The target is a RimI-like ribosomal protein S18 acetylase from Armatimonas: MTIRDARPDEAGRIYAITRSAFLEYASDVPPPSALFETEAEVVKELAAGNHHALLAERDGKALGCVRYELDRRGLHFFRLAVLPSARRQGVAKALLARLEEVGRAHEKSRLWCHVRPKVSRNVALYESVGYALNGEDVMVRNGFVIPVGVMEKWL

The starting binder is a nanobody, numbered sequentially along its chain: EVQLLESGGGEVQPGGSLRLSCAASGFTISRSVMSWYRQAPGKQREWVSTIISGGGTLYAESVKGRFTISRDNAKNTLYLQMSSLRAEDTAVYYCAKWTHSSSGRMEHYEEYWGQGTLVTVKP

Folding the sequences together gives this model.
Amino acid sequence: MTIRDARPDEAGRIYAITRSAFLEYASDVPPPSALFETEAEVVKELAAGNHHALLAERDGKALGCVRYELDRRGLHFFRLAVLPSARRQGVAKALLARLEEVGRAHEKSRLWCHVRPKVSRNVALYESVGYALNGEDVMVRNGFVIPVGVMEKWL
Amino acid sequence: EVQLLESGGGEVQPGGSLRLSCAASGFTISRSVMSWYRQAPGKQREWVSTIISGGGTLYAESVKGRFTISRDNAKNTLYLQMSSLRAEDTAVYYCAKWTHSSSGRMEHYEEYWGQGTLVTVKP
């Protein structure tokens, strides 16, 4: 398995992998935020150069991807996506390990992501590689607002 | 204003077919996350199927292979084609739309529901 930087012209591929990985959770209430993005939005953000993507591949076939950005708060990653056919092969952990290398190479001491604590299926995975939950309570109203928690790892 | 109006329900014999429609107004259905849910008497509302922007679809195991979600973008209408109907498919079927936005650390979701259309599968 190879983890590499995705090129900005691969934004359509990043969008397609992300959508495929999250589609199976479309029954969540509410659905994952990844299912609301458009290809045009992903193309724009990667072309602007403030967002970056890592791609996991085997024999030229995609296994998963993740997006991230770098700022004074550290390395923020989001849309960690593993295709259903590539599950339980260490793809997510490999992507997370590469994000740590990227963070260190850019002199960041903190990696972090947003989660919905009650519906995020990756919380246990993040904890297993050293992230800690900084959660907030989930709130539901007429149509609803869901508080976002933070999972973070200090290098 | 978002409005959703289901139609196409009715009585059908086991093994029969029905096509449900959900006429949408106040938004563009092709750019939306849309779902069908159902609620049988005395039971909790359950998820049936979802179509997302770009056309990806997902189905509950109980309906996979028998139901097809689709949309007609020109008519701004969501469909559920139901075939091989069974007694356990008897329910009120609801069309739902989800919205999402984020502001700072907060994600904001809203849900919109139609009034439902009744499907009865008779012996």

The site includes the target's helical residues Y15, R19, L23, L35 and F36, a loop spanning A26 to P32, and loop residues from D137 to V148. The binder's CDR2 lies against target R19 and L23, its framework W47 meets target S27, and its CDR3 covers target P30, F36 and F144. All structures here are computed, and every effect on binding comes from a calculation rather than a measurement. Each mutant is compared with the parent sequence, the best design so far.

What does E111→I in CDR3 do?

Result: Predicted affinity is higher, and the substitution is kept. The glutamate rests against target F144, whereas the isoleucine makes no lasting contact in this mutant. New contacts do not explain the gain, but removing a charge beside an aromatic ring may help.

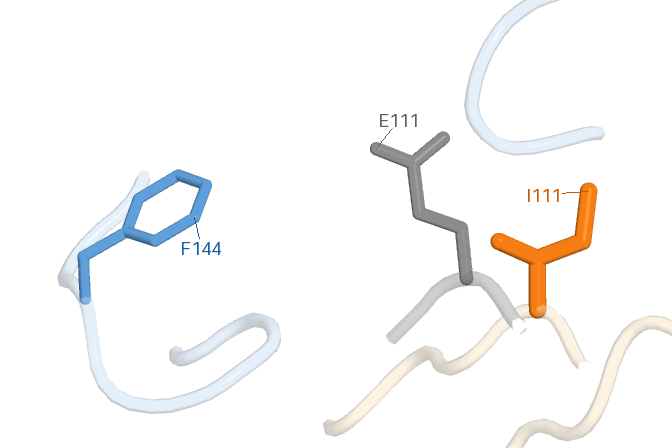
E111→I is shown near target F144, with the old side chain gray, the new one orange and the target blue. Each close-up shows one of several predicted models, with close polar atoms joined by dashes; the description keeps to bonds found in a majority of the models.

How does I52→V in CDR2 fare with R105→G in CDR3?

Result: Predicted binding is essentially unchanged, so the parent sequence stays. Valine reaches the same target residues as isoleucine: R19, L23 and L35. Glycine gives up a salt bridge to target D137, which suggests that the bridge matters little, unless the two effects cancel.

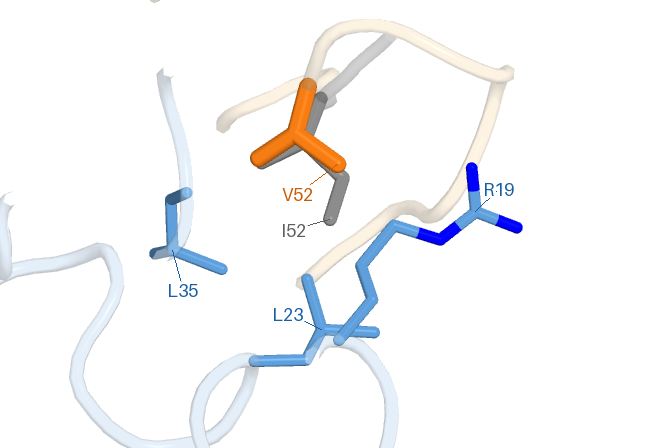
I52→V is shown with target R19, L23 and L35.

What follows from T99→P in CDR3?

Result: The mutant is far less likely to bind, by the model, and is dropped. The threonine only grazes target F36, yet with proline the binder cannot be placed reliably. Proline restricts the backbone and may disturb the binder's neighbouring W98 and H100.

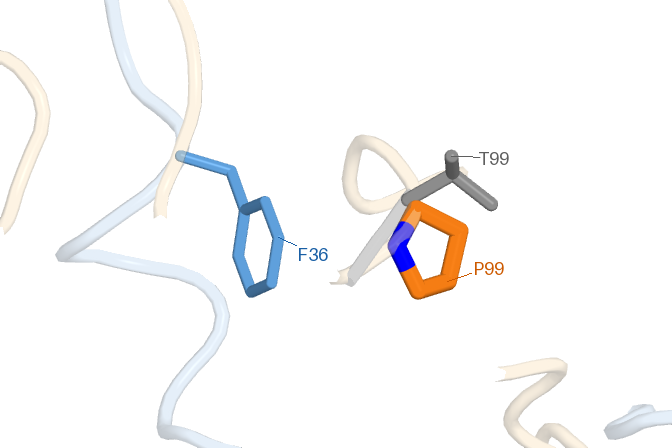
T99→P is overlaid on the parent pose beside target F36.

What happens when S53→Q and G56→Y in CDR2 accompany W98→K in CDR3?

Result: The set is predicted to weaken binding greatly and is discarded. In the parent sequence, S53 hydrogen-bonds to target R19, G56 brushes target L23, and W98 lies against target V29, P30, P31 and F36. The mutant has no dependable modelled arrangement. Lysine seems poorly suited to that nonpolar patch, but its effect is not isolated.

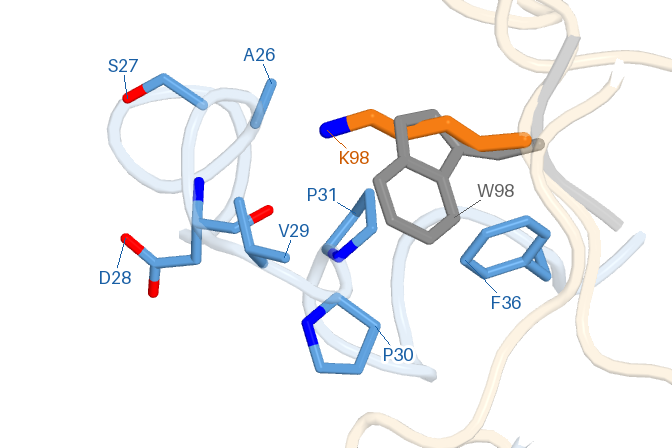
W98→K is overlaid on the parent pose with target A26 through P31 and F36.

How does the binder respond to S53→P with the CDR3 substitutions H100→A and Y109→G?

Result: Predicted affinity is much lower, and the parent sequence stands. The substitutions remove the serine's hydrogen bond to target R19, the histidine ring against target S33 and F36, and a tyrosine that contacts target P30 and F36 and hydrogen-bonds to target R116. No reliable complex emerges, and the loss cannot be assigned to one change.

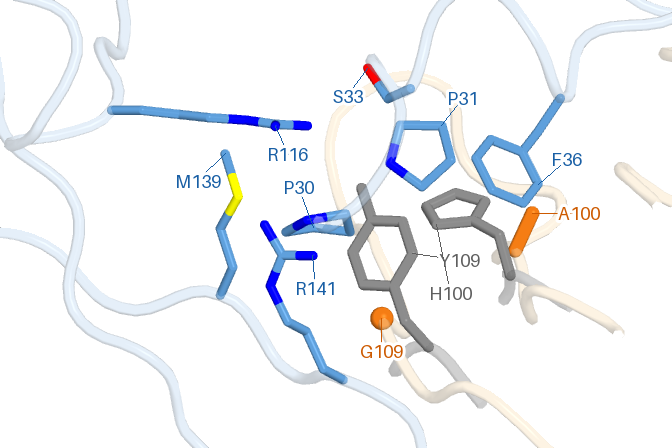
Y109→G and H100→A are shown with target residues including P30, S33, F36 and R116.

What about W98→M together with Y109→F?

Result: The predicted effect is strongly negative, and neither is kept. Both new side chains are hydrophobic, yet the model cannot settle on a placement. Hydrophobicity alone appears insufficient near target P30 and F36: the broad tryptophan ring, the tyrosine's hydrogen bond to target R116, or both may matter.

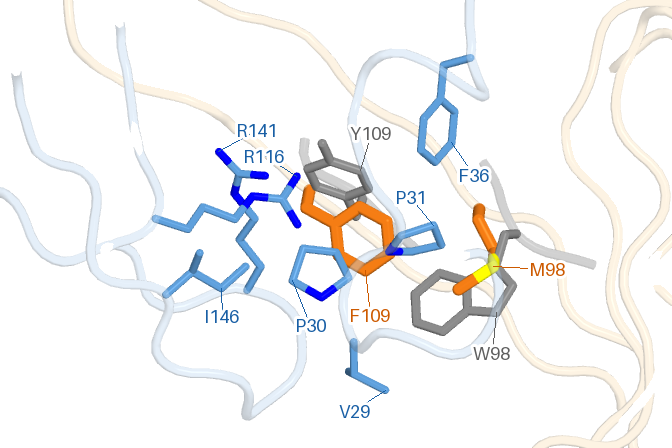
Y109→F and W98→M appear with target residues including P30, P31, F36 and R116.

What does pairing R105→S with Y109→G do?

Result: By the model, binding is far less likely, so the pair is set aside. The side chains that reach target D137 and target P30, F36 and R116 are gone, and the binder's position becomes uncertain. Since an earlier mutant tolerates losing R105, the tyrosine is the likelier cause.

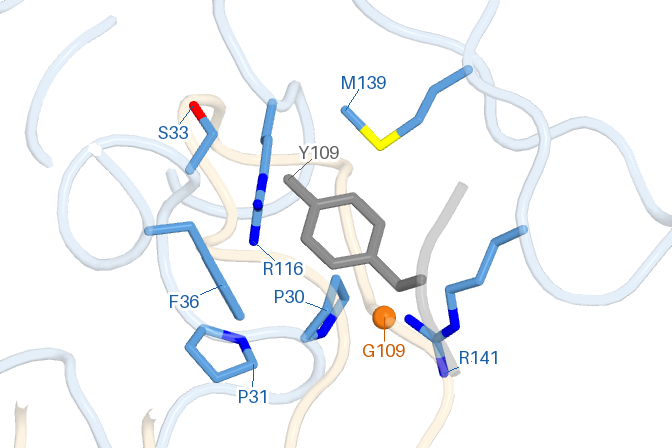
Y109→G is overlaid on the parent pose near target P30, F36 and R116.

And if R105→S is paired with L58→S in CDR2?

Result: This pair is predicted to strengthen binding, and both enter the parent sequence. At position 58, leucine's contacts with target E24 and A26 give way to a serine that touches target L23 and hydrogen-bonds to its backbone. Binder W47 gains contact with target A26. Position 105 trades its salt bridge for a backbone-to-backbone hydrogen bond with target V148. Either substitution could contribute.

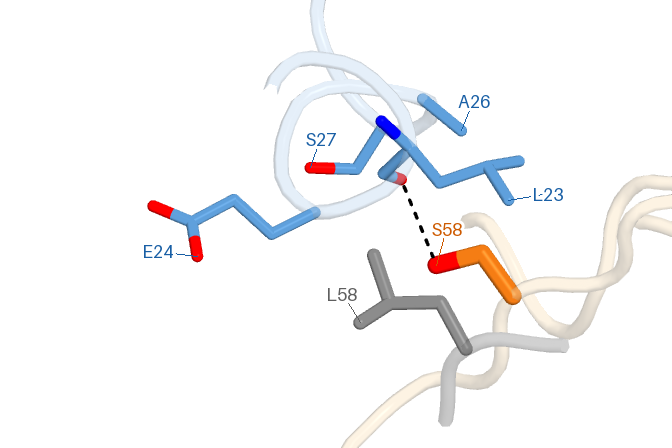
L58→S is shown with target L23, E24, A26 and S27.

What is the combined effect of I52→V, S53→P and T99→S?

Result: Predicted affinity is higher, and all three carry forward. Positions 52 and 99 keep their contacts. S53 only skims target Y15 and T38 in this parent sequence, whereas proline sits against T38 and hydrogen-bonds through its backbone to Y15. New hydrogen bonds also join the binder's G54 backbone to target R19 and its E110 to target N142. Proline may hold CDR2 in a suitable shape, though it is not tested alone.

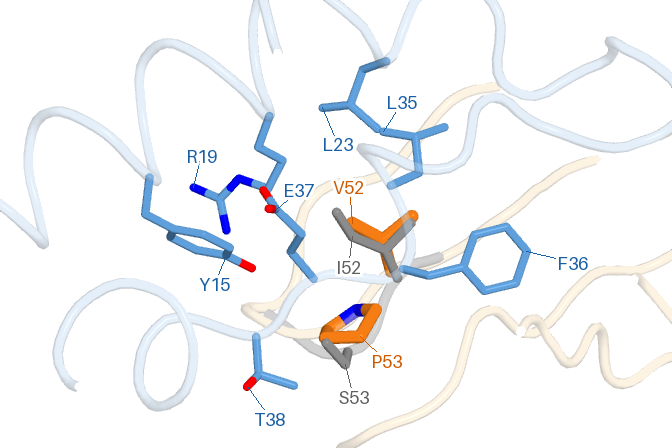
I52→V and S53→P appear with target residues including Y15, R19, L23 and T38.

What comes of P53→L with S99→E?

Result: The predicted effect is large and negative, so the parent sequence remains. Leucine's backbone hydrogen-bonds to target R19, but proline's contacts with target Y15 and T38 disappear, as does binder G54's bond to target R19. Glutamate, like serine, scarcely reaches target F36. The contacts point toward CDR2, although the added charge may also cost something.

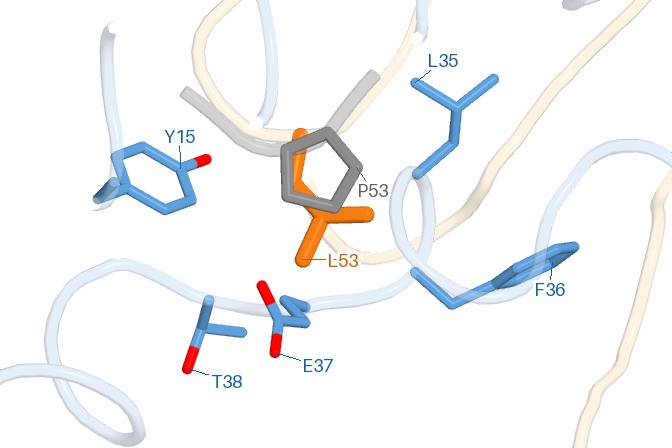
P53→L is shown with target Y15 and L35 through T38.

How does S58→I fare alone?

Result: Predicted affinity is lower, and serine stays. Isoleucine contacts target L23 and E24, but its side chain cannot hydrogen-bond to the L23 backbone. Binder W47 also loses target A26. A small polar residue seems to fit better here.

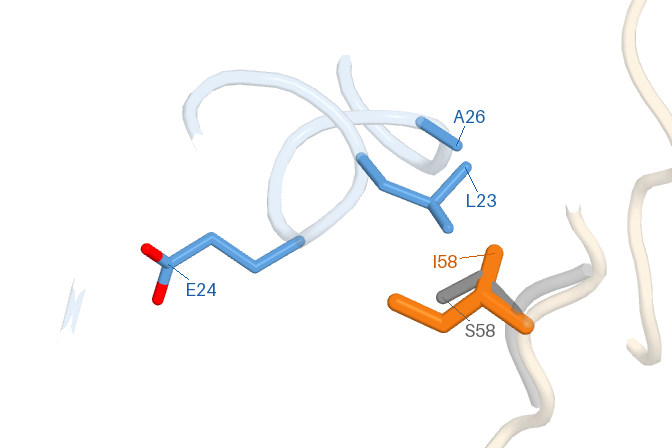
S58→I is shown with target L23, E24 and A26.

What happens with P53→S and G56→P in CDR2, plus H108→K in CDR3?

Result: Together they are predicted to weaken binding sharply, and none is retained. Position 53 again exchanges target Y15 and T38 for a backbone bond to target R19, while binder G54 loses its own. P56 leans on target L23, and position 108 shifts a faint contact from target R141 to F144. The repeated pattern suggests that P53 supports the loop, without proving it.

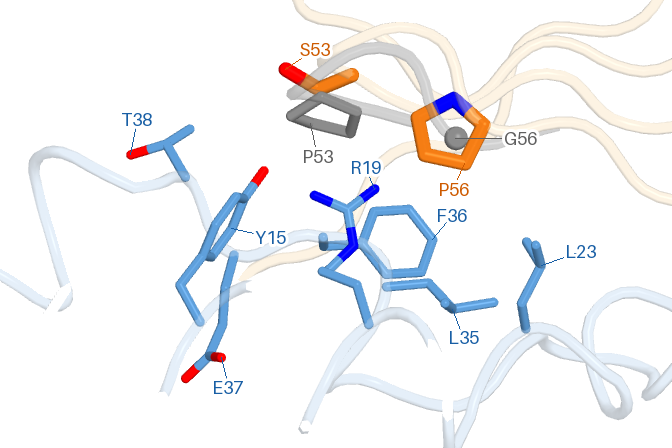
P53→S and G56→P appear with target residues including Y15, R19, L23 and T38.

What does T57→V in CDR2 do?

Result: The predicted effect is about neutral, and threonine stays. Both side chains merely brush target L23. Binder M106 loses contact with target M139, and binder E110 loses its hydrogen bond to target N142, so these interactions appear dispensable.

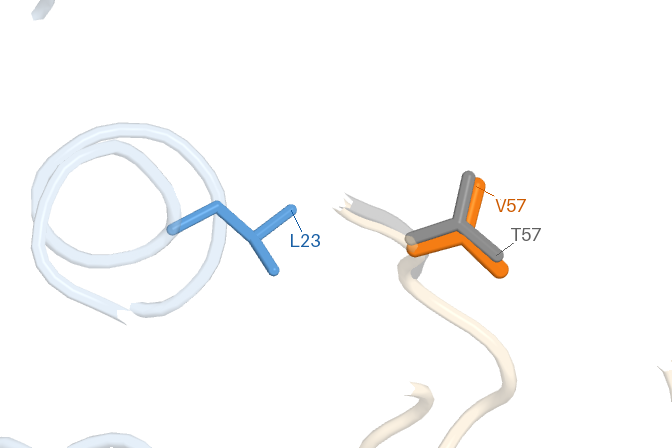
T57→V is shown beside target L23.

What follows from S58→R?

Result: The model makes this mutant less likely to bind, and it is not kept. Arginine spreads over target L23, E24 and A26 but, like isoleucine, forfeits the backbone hydrogen bond and binder W47's contact with target A26. The binder's M106 and E110 also lose their interactions, but the previous mutant tolerates that, so the local losses are the likelier explanation.

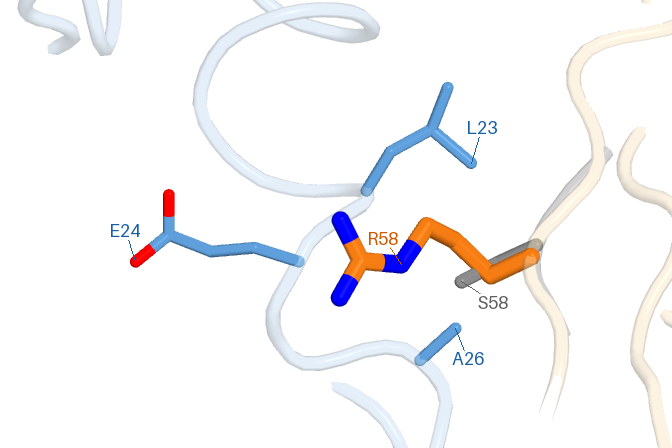
S58→R is shown with target L23, E24 and A26.

How does the binder respond to S99→Y?

Result: Predicted affinity is about level, so the parent sequence is unchanged. Despite its size, tyrosine makes only the same marginal contact with target F36. Binder Y109 gains target F144 while binder M106 loses target M139. Position 99 apparently accepts bulk without profiting from it.

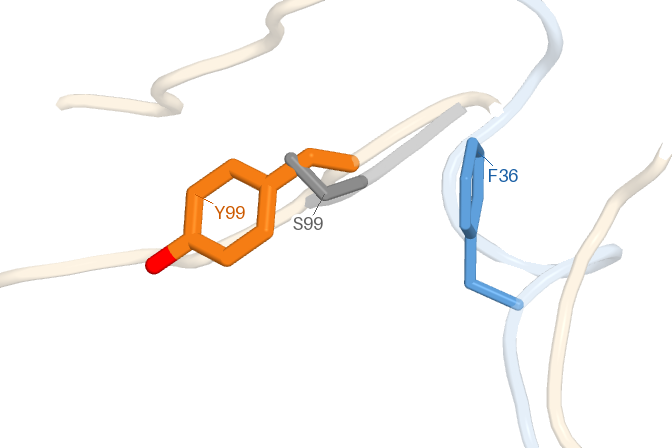
S99→Y is shown beside target F36.

The best design overall carries I52→V, S53→P, L58→S, T99→S, R105→S and E111→I, with a confidently modelled interface and far higher predicted affinity than the start: EVQLLESGGGEVQPGGSLRLSCAASGFTISRSVMSWYRQAPGKQREWVSTIVPGGGTSYAESVKGRFTISRDNAKNTLYLQMSSLRAEDTAVYYCAKWSHSSSGSMEHYEIYWGQGTLVTVKP

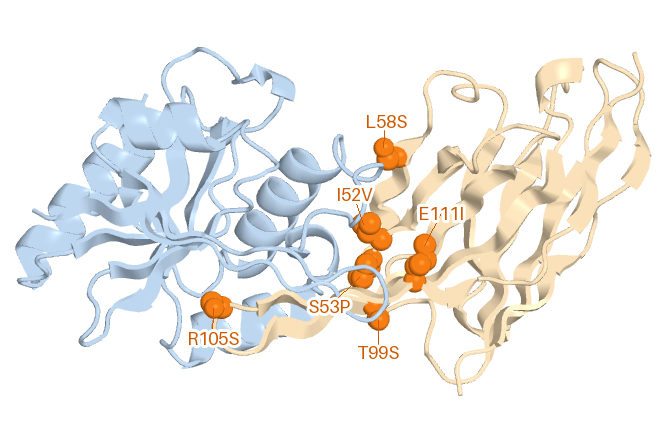
The final complex shows the target in pale blue and the binder in pale orange, with side chains that differ from the start as orange spheres.

Against this target, the predictions favor an aromatic CDR3 core. Binder W98, H100 and Y109 gather around target F36, with W98 and Y109 also covering target P30 and Y109 hydrogen-bonding to target R116. Every mutant that alters this core does much worse in the model, though always with several substitutions at once. At binder position 111, which meets target F144 in the final complex, nonpolar isoleucine is preferred to glutamate.

In CDR2, the predictions favor a branched hydrophobic residue at 52 against target L23 and L35, probably proline at 53 beside target Y15 and T38, and a small hydrogen-bonding serine at 58 facing the target L23 backbone. They argue against larger side chains at 58, proline at 99, and combinations that remove the binder's P53 or strip its core rings.